Client: My target is the acetolactate synthase small subunit from Clostridia. The site is mostly helical, with a hydrophobic patch and nearby basic residues.

Target: MSNDINQQFAVSIIVSNQSGTLTRISSLFSQRNFNIDSFTCGVTNNPEVSRMTITATGDVNKKEQLLKQITKLYDVKKVELMTCENTILRELLIAKVNAKGESLQTILDAANVFRSKVVDMSPESVCIEMTGESSKLNAFLTYIAPYGILEYCRTGLIAVERGSKCLYGVK

Starting 72-residue minibinder: SKVEFEYFPGPESNVAIMRRGNGEILLVMKDGDDVAFIMERDEKTGKTTIREISFEEFDEILEEMREAYNAQ

Consultant: The binder meets that site mainly through its strands. All the structures and outcomes we discuss are computed predictions, not measurements.

Client: The first mutant pairs E6D, on strand 1, with G10S, in a loop. E6 grazes target T142, and G10 has no stable contact. Gain, loss, or wash?

Consultant: A predicted gain, so both changes enter the running best. D6 still grazes T142 and S10 finds no steady partner, so the contacts don't explain it, and neither change can take sole credit.

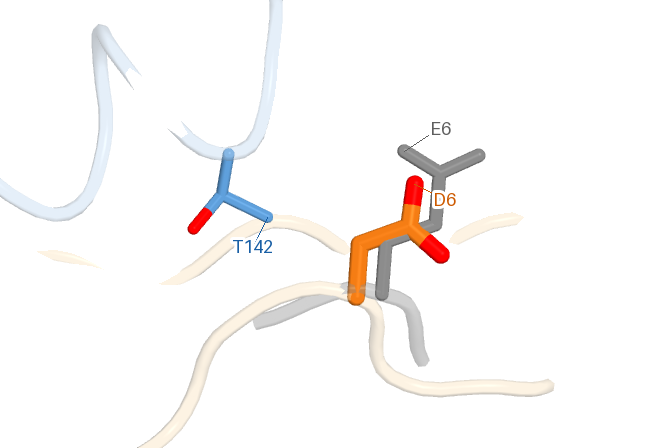
E6D beside target T142, with the old side chain gray, the new one orange and target residues blue. Throughout, dashed lines are the polar contacts of just the one model drawn; the text goes by what most predictions agree on, which may be fewer bonds.

Client: On strand 4, M39 rests against target V113 and Y143. Does M39Q weaken binding?

Consultant: Yes, it is predicted to, and no reliable pose emerges. A polar amide probably suits that hydrophobic patch less well than methionine.

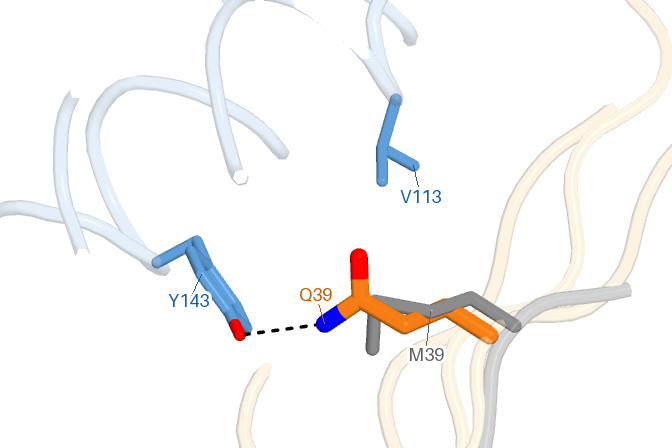
M39Q beside target V113 and Y143.

Client: Y7, on strand 1, lies against target S135, N138 and A139, hydrogen-bonding to N138 and the S135 backbone. How does Y7H change binding?

Consultant: It erodes predicted binding and leaves the placement uncertain. Histidine may be too short to keep those bonds.

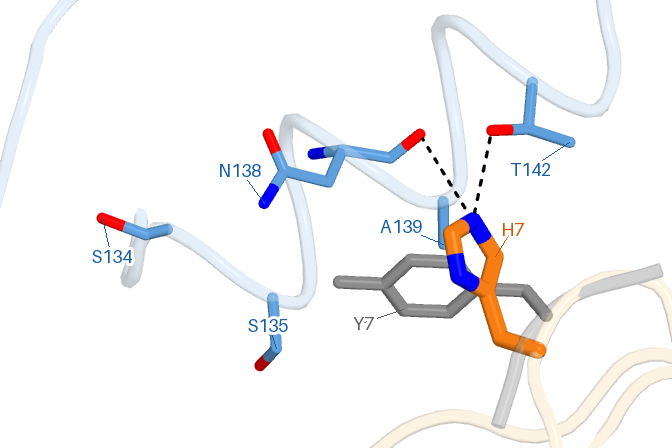
Y7H near target S135, N138 and A139.

Client: Quick check on F37H, where the strand 4 phenylalanine touches target V113: gain, loss, or wash?

Consultant: A large computed loss, with no dependable pose. The more polar ring is likely a poor partner for valine.

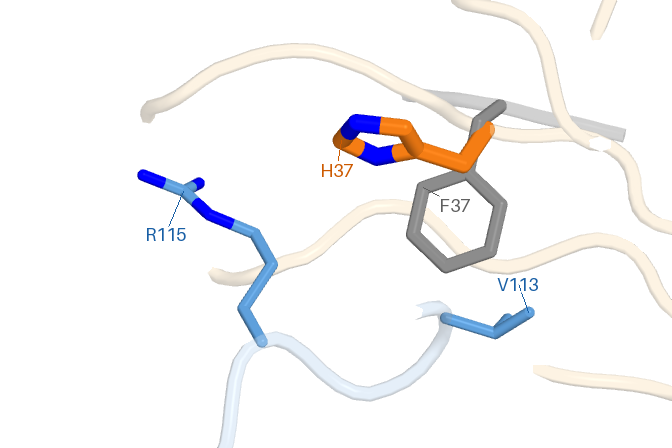
F37H beside target V113 and R115.

Client: I50, on strand 5, also touches target V113. Does I50V weaken binding?

Consultant: No, it strengthens predicted binding and joins the running best. V50 stays hydrophobic but only brushes V113, so the contacts offer no clear reason.

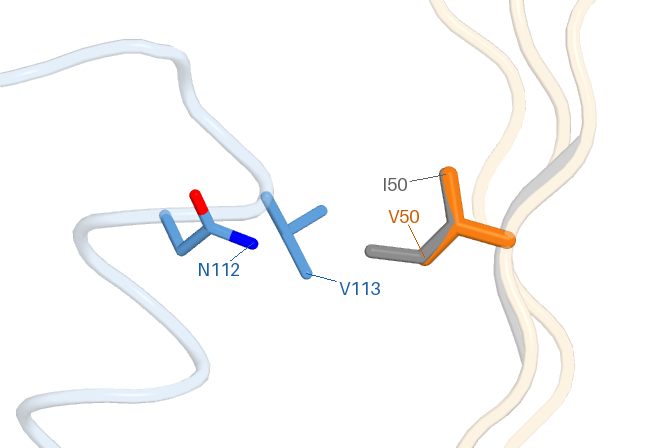
I50V near target N112 and V113.

Client: With V50 in place, M39 still contacts target V113. What does M39Q do here?

Consultant: It sharply erodes modelled binding, and the pose is unresolved. Lost hydrophobic contact is again the likely cause.

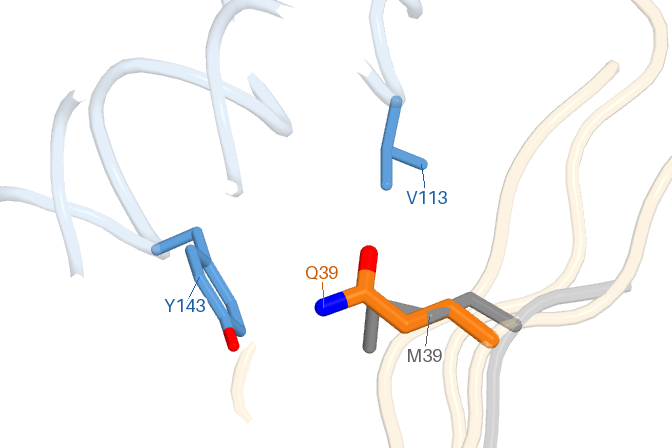
M39Q with target V113 and Y143.

Client: M29, on strand 3, sits against target F114 and K136. Is M29A a gain, loss, or wash?

Consultant: A heavy predicted loss, without a trustworthy pose. Alanine probably cannot reach the aromatic ring or the lysine's carbon chain.

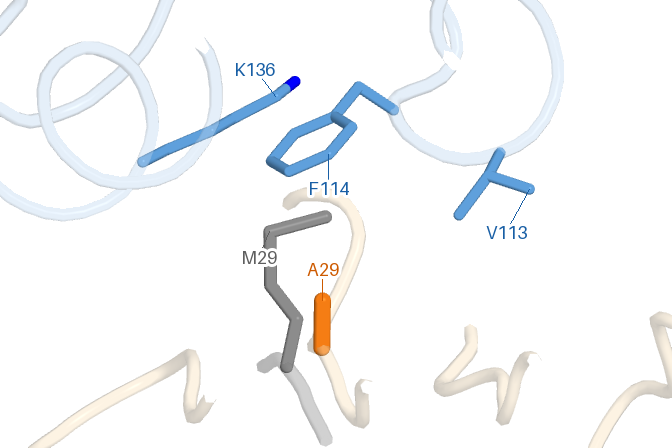
M29A near target V113, F114 and K136.

Client: V15, on strand 2, meets target S135 and A139. Does V15T weaken binding?

Consultant: Yes, greatly, in the prediction. T15 keeps A139 but loses S135, while binder F37 picks up target R115. Threonine is about valine's size, which suggests its hydroxyl is unwelcome here.

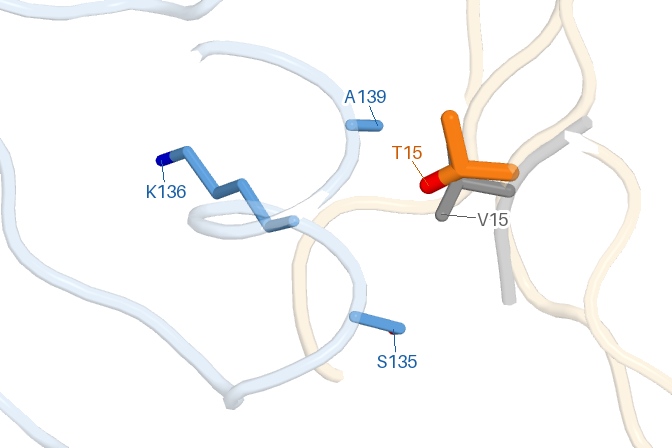
V15T beside target S135, K136 and A139.

Client: D31, on strand 3, forms salt bridges with target R115 and K136. R41, on strand 4, skims target T106, D109 and Y143. How do D31G and R41Q together change binding?

Consultant: They severely erode predicted binding, leaving no reliable pose. Losing the salt bridges is a plausible cause, but the two effects cannot be separated.

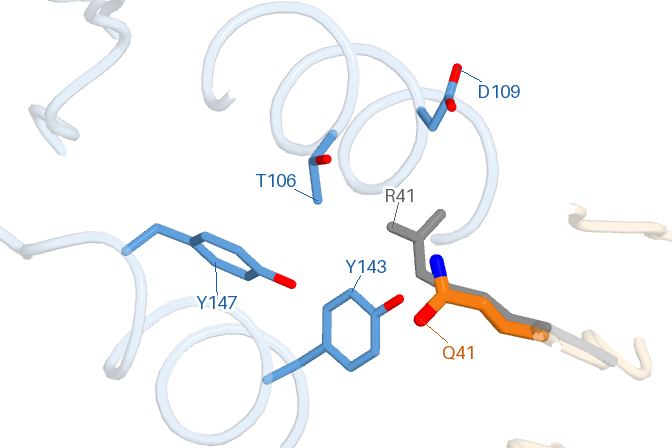
R41Q, overlaid on the earlier design's pose, near target T106, D109 and Y143.

Client: What about V15S with M39K, replacing the contacts of V15 with target S135 and A139, and of M39 with target V113: gain, loss, or wash?

Consultant: A large predicted loss, with the placement in doubt. Both put polar groups against hydrophobic surface, so either could be responsible.

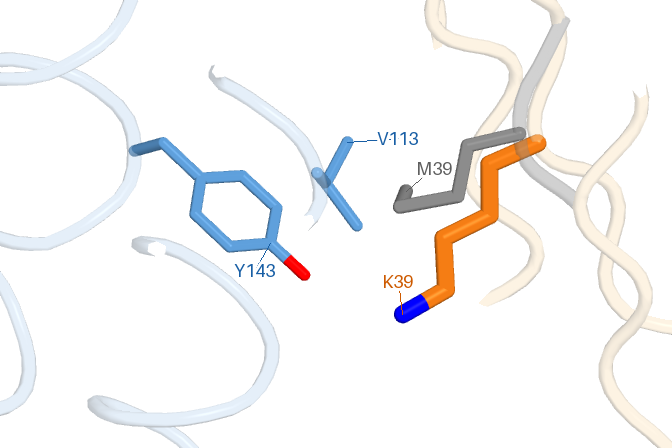
M39K, overlaid on the earlier design's pose, near target V113 and Y143.

Client: On strand 3, L27 touches target F114, and D31 pairs with target R115 and K136. Does L27V with D31F weaken binding?

Consultant: Yes, modelled binding falls steeply, and no convincing pose appears. Valine has less reach and phenylalanine has no charge; both may contribute.

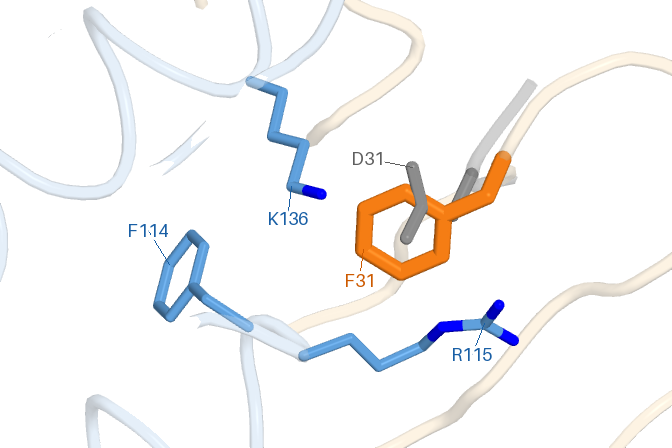
D31F, overlaid on the earlier design's pose, near target F114, R115 and K136.

Client: Loop residue D33 forms a salt bridge with target R162. Briefly, what does D33Q do?

Consultant: It badly erodes predicted binding, and the pose is uncertain. Glutamine is polar but neutral, so the charge probably matters.

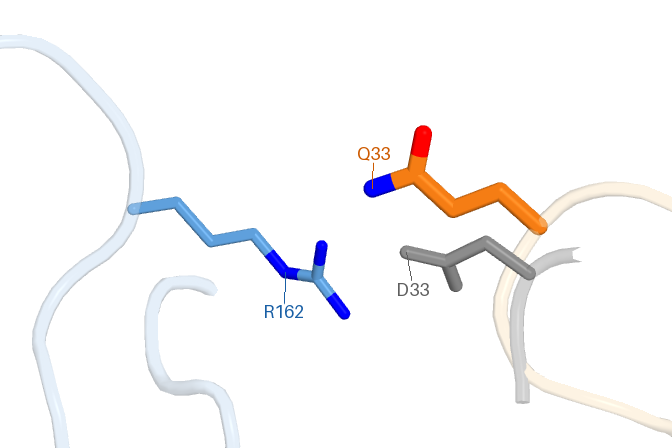
D33Q, overlaid on the earlier design's pose, near target R162.

Client: Back to F37, against target V113. Is F37M a gain, loss, or wash?

Consultant: A computed gain, and it enters the running best. M37 reaches both V113 and R115 on the target. Binder L27 adds contact with target V113, binder T48 meets target D109, and binder R41 hydrogen-bonds to target T106. A flexible hydrophobic chain may let the sheet settle better than either ring does.

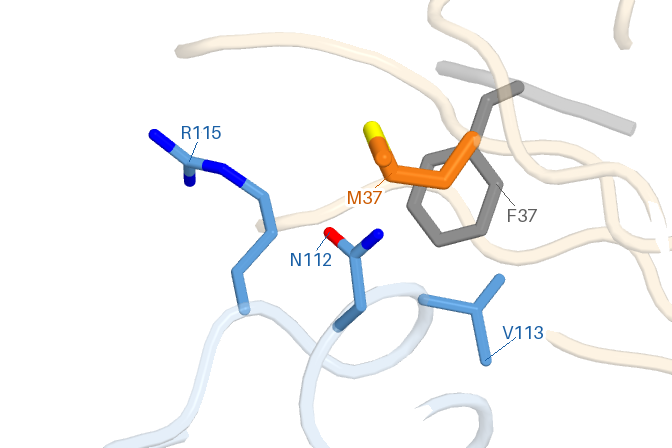
F37M beside target N112, V113 and R115.

Client: On strand 4, V35 touches target R115, and M39 touches target V113 and Y143. Does V35P with M39Q weaken binding?

Consultant: Yes, it is expected to. The P35 backbone hydrogen-bonds to R115, while Q39 keeps V113 and hydrogen-bonds to Y143. Binder D34 and E52 gain contacts with R115, but binder D31 loses its bridge there, and binder I25 leaves Y143. The new contacts apparently fail to repay those losses.

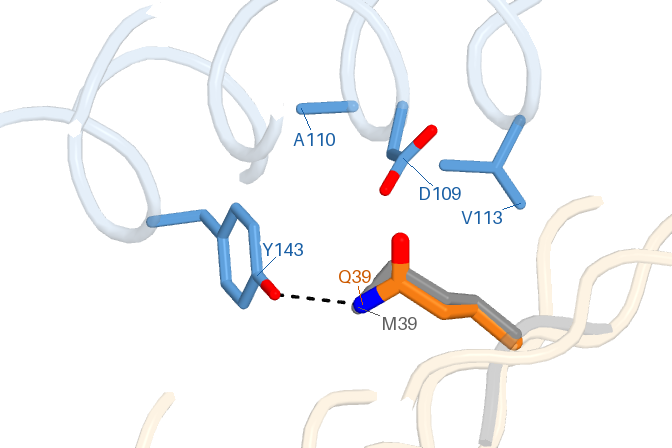
M39Q near target D109, A110, V113 and Y143.

Client: D31 lies against and bridges target R115 and K136. How does D31E change binding?

Consultant: It erodes predicted binding. E31 keeps both bridges, but binder M29 loses target K136, and binder D33 loses target R162. The extra length may displace its neighbors.

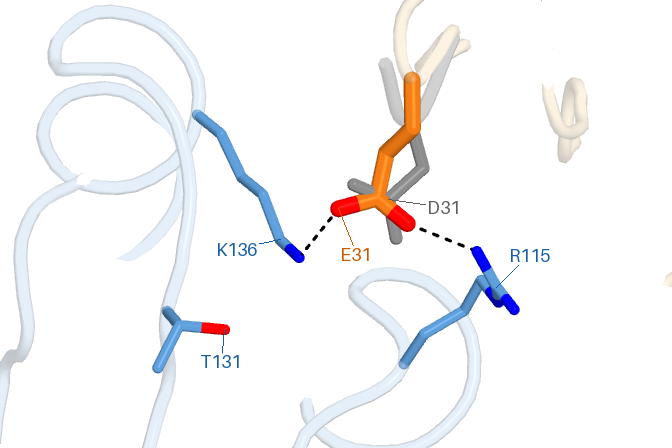
D31E near target R115, T131 and K136.

Client: And M39Q alone, now that M37 is present and M39 touches target V113 and Y143: gain, loss, or wash?

Consultant: A large predicted loss. Q39 touches V113 and hydrogen-bonds to Y143, but binder I25 again loses Y143. Hydrophobic cover seems worth more than that bond. The milder loss alongside V35P hints that proline offsets some of the damage.

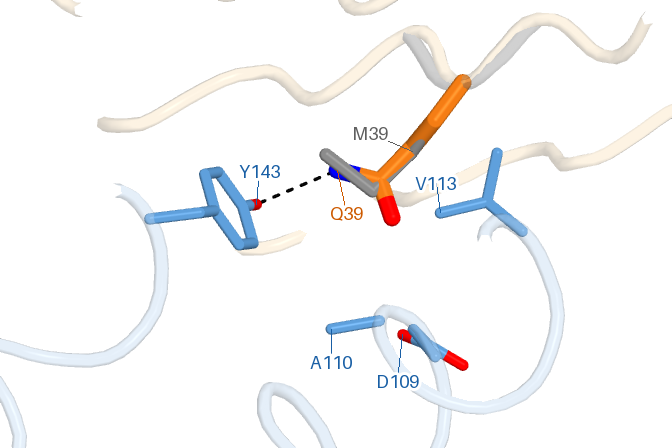
M39Q among target D109, A110, V113 and Y143.

Client: I17, on strand 2, rests on target A139 and Y143. Does I17A weaken binding?

Consultant: Yes, predicted binding drops sharply. A17 hardly reaches Y143, and binder Y7, N14 and V15 lose contacts with target N138, E133 and S135, respectively. Binder M39, R41 and T48 gain contacts with target D109, suggesting that the sheet shifts without isoleucine's support.

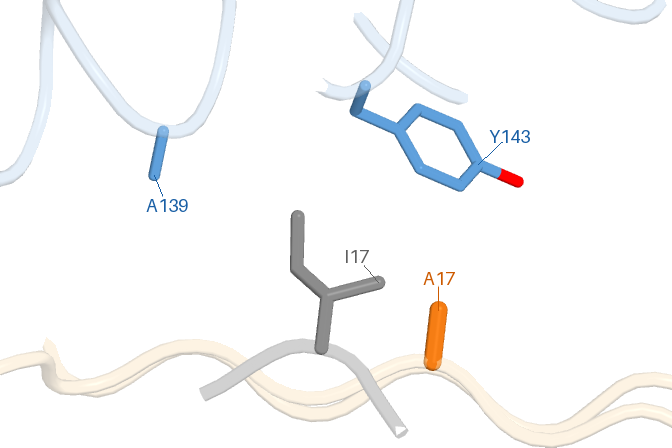
I17A beside target A139 and Y143.

Client: Which design is best overall?

Consultant: The one carrying E6D, G10S, F37M and I50V. It is predicted to bind far better than the start, with a confidently modelled interface.

Final design: SKVEFDYFPSPESNVAIMRRGNGEILLVMKDGDDVAMIMERDEKTGKTTVREISFEEFDEILEEMREAYNAQ

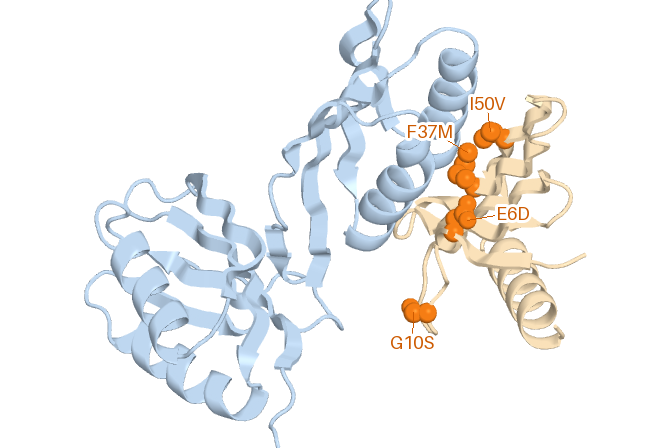
The final complex, with the target pale blue, the binder pale orange and side chains that differ from the start as orange spheres.

Client: So what does this target want from a binder?

Consultant: The predictions favor a hydrophobic sheet face, made of binder V15, I17, L27, M29, M37 and M39, over target V113, F114, A139 and Y143. On the binder, they prefer methionine at 37, valine at 50 and tyrosine at 7. They also favor acidic partners for the basic residues: a short aspartate at binder position 31 for target R115 and K136, and another at 33 for target R162.

They argue against polar replacements at binder positions 15, 37 and 39, trimming 17 or 29 to alanine, lengthening D31, or neutralizing D33.